# Reading a minibinder's interface with sigma-70 region 4

The target is region 4 of sigma-70, with this sequence: MAGEPIDGQVLVLTAAKASVSPTRLPDLVERAQLVLESECERYRREYERLYADDDLKIFLVEWGHWDEIGAELGVSDRELSAIRRAHEEQLLRIGRRTDREDEFETALEIREPVVVGTGDESESTETGSGIRVAGEDVNENEDEIGG

The starting design is a helical minibinder of 72 residues: VLERAERLYNEAFAEAERRFAGKPAFYKLYFLMEAFDRATRGKSQEEADAYFDYLNYRMREHPEFGEFLRNQ

The predicted pose of the binder on its target:
């Protein structure tokens, strides 16, 4: 099972705080990952990548994006709120671990995070063009949202 | 529903205290969450939500869990 970027402890605590089932929330988060991973190319181009490591990338999306995801998933408002909160809590947990908590809390005031697992990083087969000299990112987050 | 949720909480909490004495609060919290999940299988969404709302209320009132859940 690839793409499990949200810690199990975060999922249980979020379920408790949001009054949802502790087996339901992980399933919903996994379903959301499939949608988020399908959008990863778009996120890289259009949104700020706030954080990245070997296991996950975090993008800051516009307000309302989670409503679109919730509609695609067909979940209740309570369930959507729980999923969204799990992503926020994971970002904040990373912030505490990396000494960036104030930065991340500020980011959450006007935008929303999506945590995307890197488990589906296997690209489709190459397009056969030799123009792909390196394909690596410069690593900065200003005008490139890279996975 | 409240009377059933209350009985469930009291029974599960006593078992959690006995089973996980001396363990971090997370173990007891997880045990309570699993007990309520099992008890709500097959119930309507409305009834399951009421059970978990009751559990949340009780955990927030308890010193060990309340502080743990309010932290952040």

The site runs from a target helix carrying Q9, V12, L13 and A16 into a loop spanning S19 to P22, with the target's T23 and R78 nearby. Binder helix 2 lays mostly hydrophobic side chains along the target helix, helix 3 meets the loop and R78, and helix 4 reaches L13.

All structures here are computed models of the two proteins together, and every outcome is a prediction drawn from them, not a measurement. Each step is compared with the reference, the best design up to that point.

## The edges of the site

What happens with D49Y and F68T together? The design ranks far higher and becomes the reference. On helix 3, D49 forms a salt bridge with target R78; tyrosine gives that up, but still lies against the arginine and hydrogen bonds to target E79. On helix 4, threonine keeps little of the contact F68 has with target L13, and binder D37 stops packing against target T23. Tyrosine may suit the mixed charges around R78, though the two changes cannot be separated.

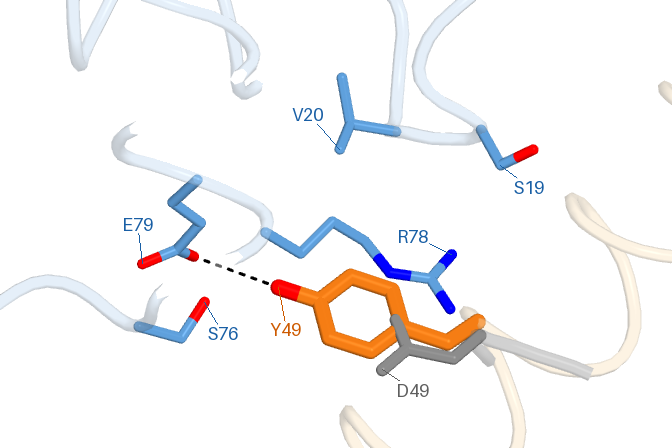
D49Y near target S76, R78 and E79, with the old side chain gray, the new one orange and target residues blue. In every panel, a dashed line is a polar contact in that particular model; the discussion ignores those that don't recur across predictions.

How do E34M and Q72N fare on top of that? The predicted effect is strongly positive, and both are kept. E34 on helix 2 only grazes target P22, whereas methionine settles against P22 and T23, plausibly because a flexible nonpolar chain covers proline better than a charged one. At the binder's tail, Q72 rests on target L13, while asparagine just brushes target K17 and E89. Binder D37 also regains its packing on T23, and Y49 gains a hydrogen bond to target S76.

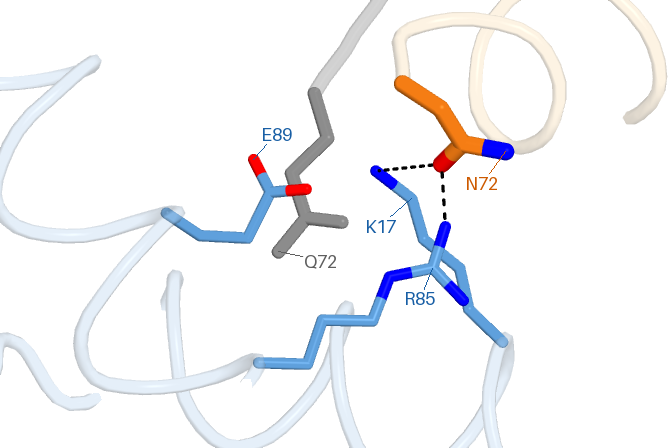
Q72N near target K17, R85 and E89, with the old binder laid onto the new pose.

What if Y49D restores the aspartate, alongside R60D? This variant ranks lower. The salt bridge to target R78 returns, but the hydrogen bond to target S76 goes. Farther along helix 3, position 60 loses its faint contact with target K17. The result fits a preference for tyrosine at 49, although R60D may share the blame.

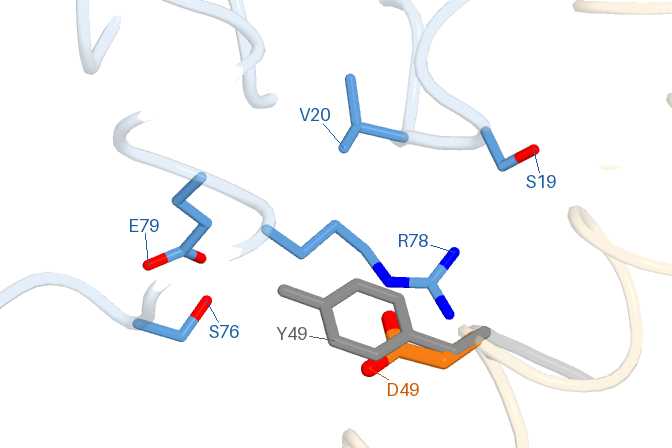
Y49D beside target S76, R78 and E79.

## Along the target helix and into its loop

How does the calculation treat D37E with L69Y? It disfavors the pair. On helix 2, glutamate keeps the hydrogen bonds that aspartate makes to target S21 and T23. On helix 4, tyrosine turns a light touch on target K17 into packing and a backbone hydrogen bond, while binder N56 switches from the backbone of target A16 to S19. These contacts offer no clear reason for the drop.

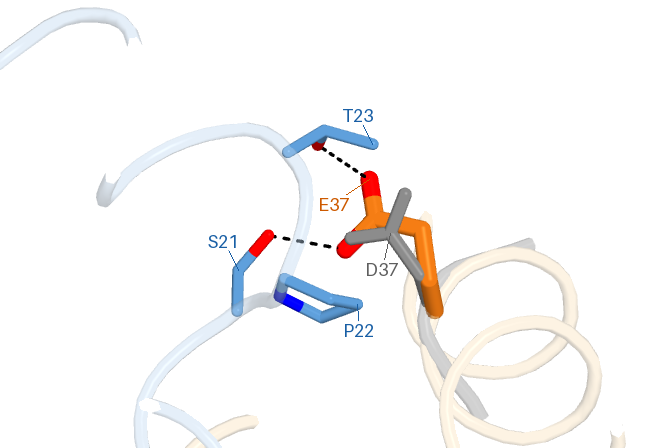
D37E with target S21, P22 and T23.

Do the aromatic changes L29F and T68F make a difference? The ranking stays about level, so neither is kept. Phenylalanine at 29, on helix 2, adds target V12 to leucine's contacts with L13 and A16, and F68 again leans on L13. Binder F26, however, loses its hold on L13, so the rings may be competing for the same small hydrophobic surface.

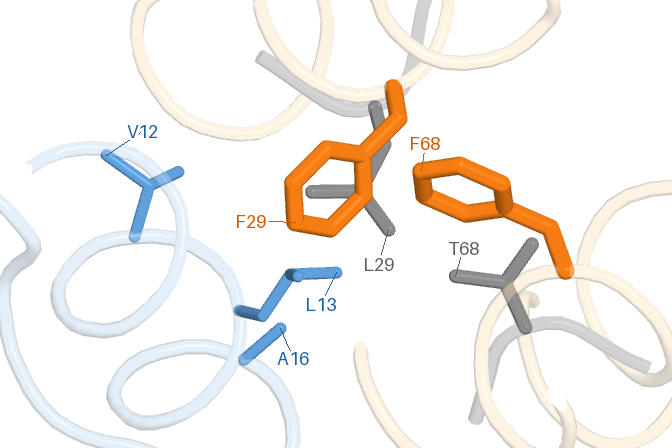
L29F and T68F around target V12, L13 and A16.

What does N56R do alone? Its predicted effect is roughly neutral, and the reference stands. This helix 3 asparagine hydrogen bonds to the backbone of target A16; arginine instead bonds to the backbone of K17 and packs against that residue. One backbone partner seems about as useful as the other.

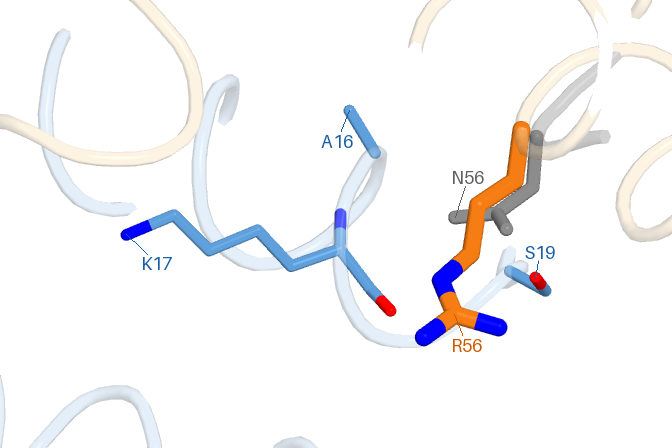
N56R near target A16, K17 and S19.

Where do M33F and D53E leave the design? Far lower in the ranking. Phenylalanine on helix 2 meets the same target residues as methionine: A15, A16 and P22. On helix 3, glutamate preserves the salt bridge to target R78 but drops the hydrogen bond to target S19, which binder N56 picks up. Y49 also loses target S76. A rigid ring, a longer acid or both may disturb a close fit.

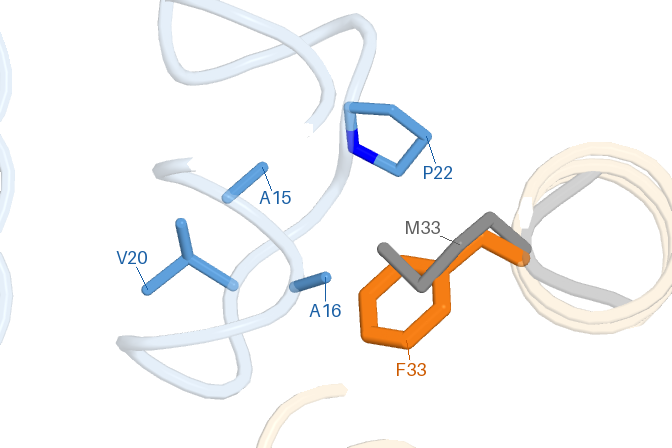
M33F among target A15, A16, V20 and P22, with the old binder laid onto the new pose.

What comes of K23E with Y30L? The predicted effect is negative. Binder position 23 lies in a loop and makes no lasting contact as either residue. On helix 2, leucine sits against target V12 just as tyrosine does. The smaller side chain or the reversed charge could matter, but the contacts leave the cause open.

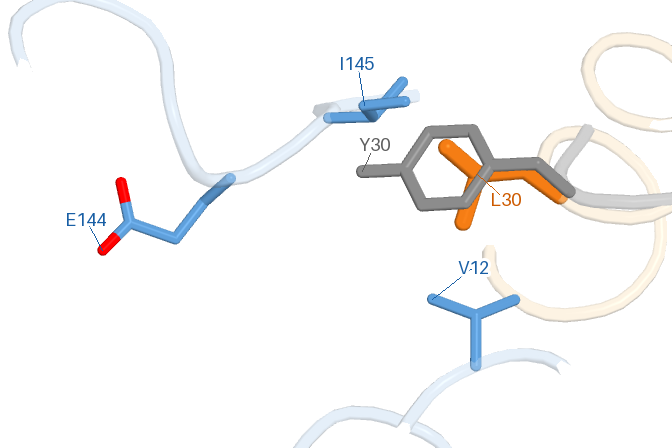
Y30L with target V12, E144 and I145.

And if Y30K is paired with D53N? The calculation strongly disfavors it. In the reference, Y30 covers target V12 and D53 engages target S19 and R78. The variant cannot be placed reliably on the target, so its contacts are unknown. Putting a charge beside valine while removing the charge opposite arginine is a plausible cause.

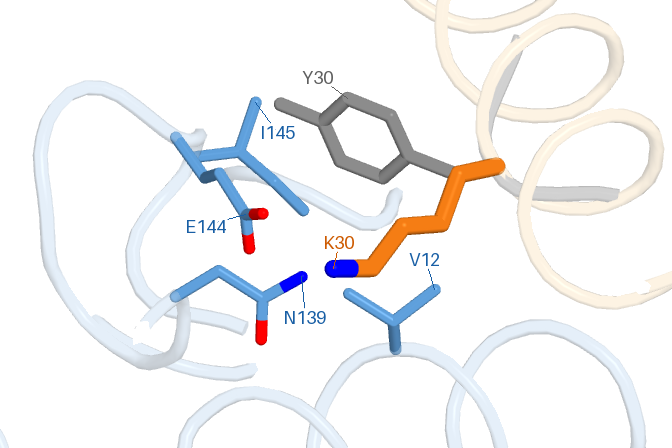
Y30K near target V12, E144 and I145, with the variant laid onto the earlier design's pose.

How does helix 3 respond to F52N and D53E? The design ranks far lower. F52 spans the target loop from S19 through P22, while asparagine reaches only S19. Glutamate bonds to S19 this time but loses the salt bridge with target R78. Binder Y49 and N56 also turn to S19, giving up their bonds to target S76 and A16. Losing the broad ring may unsettle the neighboring contacts, though both changes could contribute.

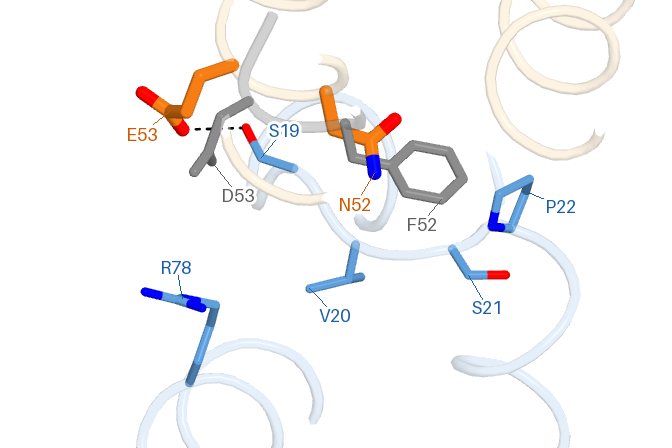
F52N and D53E against target S19 to P22 and R78.

What about M34L with Q45H? The predicted effect is strongly negative. M34 lies against target P22 and T23 in the reference, and Q45 on helix 3 only skims target S76 and E79. No dependable arrangement emerges for the variant. Branched leucine may fit poorly where methionine can bend, but the histidine cannot be ruled out.

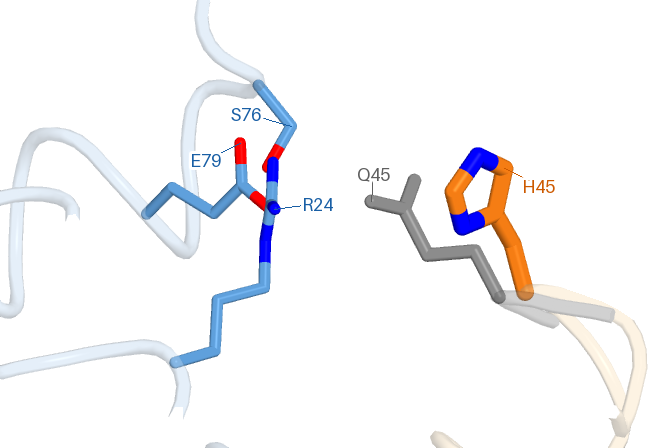
Q45H near target R24, S76 and E79, with the variant laid onto the earlier design's pose.

## The rim and the polar contacts

Does T68L on its own move the ranking? It ranks higher and becomes the reference. Threonine on helix 4 makes only glancing contact with target L13 and K17, and leucine has no consistent target partner, so direct contacts do not explain the gain. Leucine favors helices more than threonine does and may steady this part of the binder.

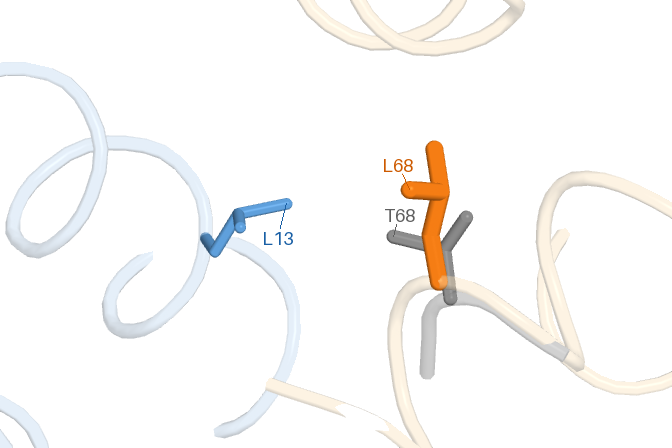
T68L near target L13.

What follows from D37E combined with D53Y? A much lower rank. Glutamate stays against target P22 and T23 but loses the hydrogen bond to S21. Tyrosine rests on target S19 without aspartate's hydrogen bond or its salt bridge to R78. Binder M34 also slips off T23, and Y49 loses target S76. Short acids appear to suit these polar spots, although neither change is tested alone.

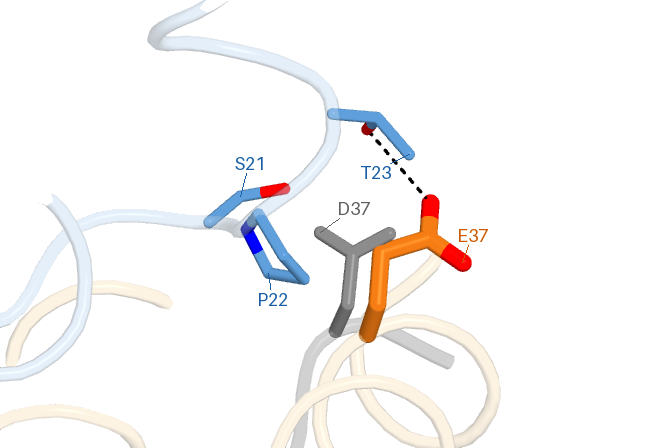
D37E beside target S21, P22 and T23.

Do A21P and E61R matter? The calculation is essentially indifferent, and they are not carried forward. Binder position 21 is in a loop and 61 is on helix 3. Neither holds a contact with the target before or after, which may be why a proline and a charge reversal are tolerated.

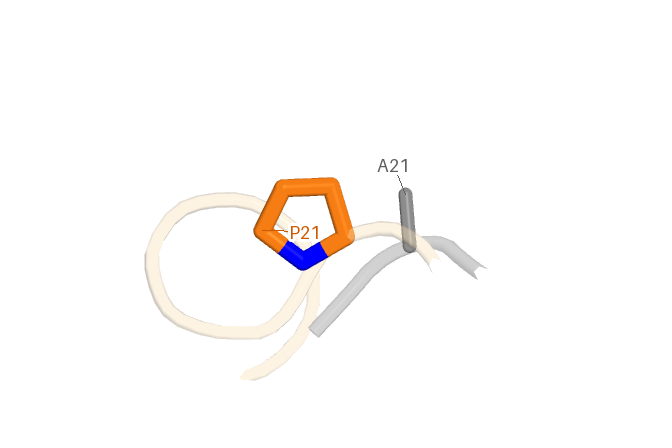
A21P on the binder, with no target residue close enough to be drawn.

## Across the target loop from helix 3

How do F52L and L69V compare with the reference? They rank lower. Leucine at 52 keeps target S19 and V20 but falls short of S21 and P22, while valine at 69 maintains the packing on target K17 that L69 has in this reference. Reduced coverage of the loop is the more visible explanation, suggesting that hydrophobic character alone is not enough.

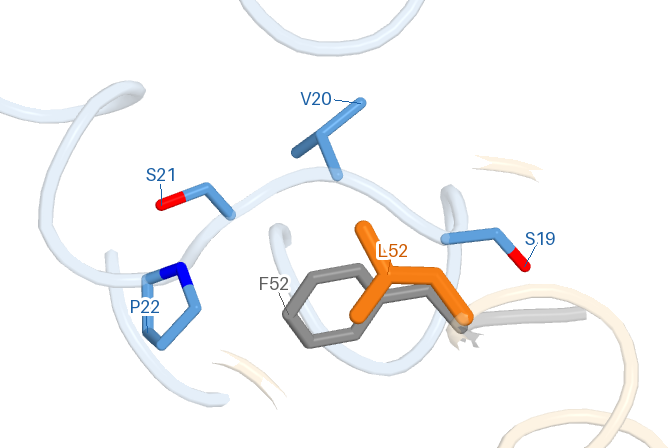
F52L over target S19, V20, S21 and P22.

What is the effect of F52V with N72D? It is predicted to be strongly negative. Valine retains only S19 of the target loop. In this reference N72 lies against target L13 and makes a backbone hydrogen bond to K17; aspartate leaves both and merely brushes target R96 and E101. Binder M33 gains target V12, but Y49 loses S76. Losses at both the loop and the tail probably contribute.

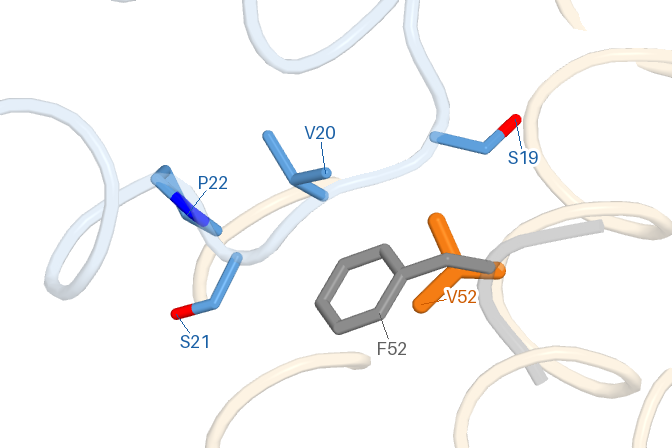
F52V facing target S19 to P22.

How do two leucines, D53L and R60L, fare? They are disfavored by the calculation. L53 hardly reaches target S19 and can supply neither aspartate's hydrogen bond nor its salt bridge with target R78. L60 loses arginine's slight contact with target K17, and binder Y49 and N56 lose their bonds to S76 and the K17 backbone. This patch seems to prefer polar partners.

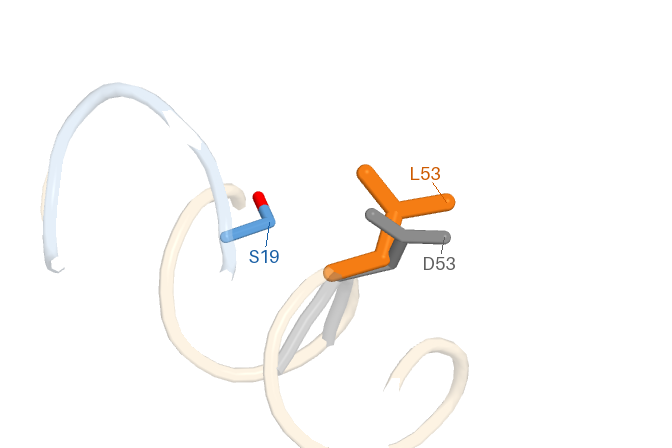
D53L near target S19, with the old binder laid onto the new pose.

Where does F52Y with L69Q rank? Lower than the reference. Tyrosine covers the same stretch of target loop as phenylalanine, and glutamine adds a backbone hydrogen bond to target K17. Binder L29 and L68 even gain packing on target A16 and L13. The contacts do not account for the result, though partly burying new polar groups could carry a cost.

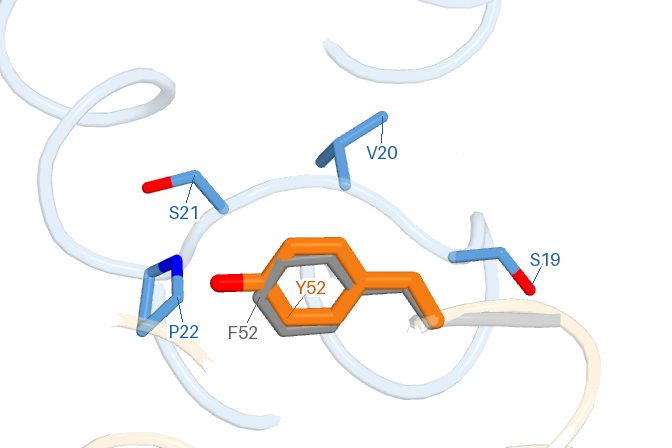
F52Y against target S19, V20, S21 and P22.

## What this target wants from a binder

The best design of the series carries E34M, D49Y, F68L and Q72N relative to the start. It ranks far higher than the starting design, and its interface is predicted with confidence.

Its sequence is: VLERAERLYNEAFAEAERRFAGKPAFYKLYFLMMAFDRATRGKSQEEAYAYFDYLNYRMREHPEFGELLRNN

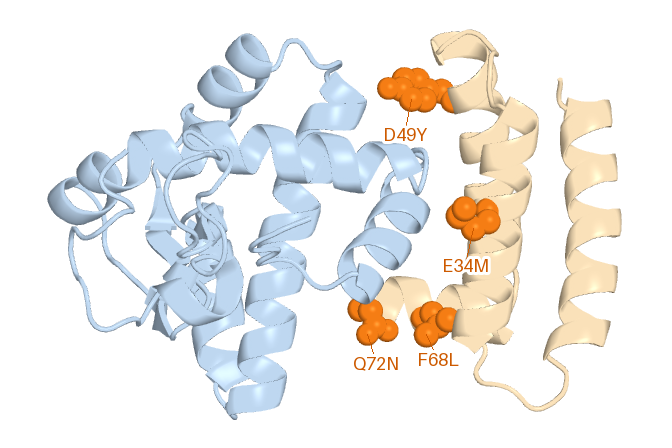
The whole final complex, with the target pale blue, the binder pale orange and side chains that differ from the start as orange spheres.

The predictions favor nonpolar cover along the target helix and loop. Binder F26, L29 and Y30 cover the patch around target V12 and L13, flexible M33 and M34 flank target P22, and the ring of F52 spans S19 to P22. Around these, they favor well-placed polar groups: a short acid at 37 for target S21 and T23, another at 53 for S19 and R78, tyrosine at 49 for S76 and R78, and a hydrogen bond donor at 56 for the target backbone. At the rim, L69 and N72 meet target K17, and leucine is favored over threonine at 68, the only gain traced to a single change.

Designs rank lower when they replace F52, even with tyrosine, lengthen D37, alter the length or charge of D53, or swap out Y30 or either of the methionines at 33 and 34. Those changes all come in pairs, so the case is strongest at 52 and 53, where varied replacements point the same way. Extra contacts alone are not reliably rewarded: the predictions favor keeping the loop covered and its surrounding polar bonds intact.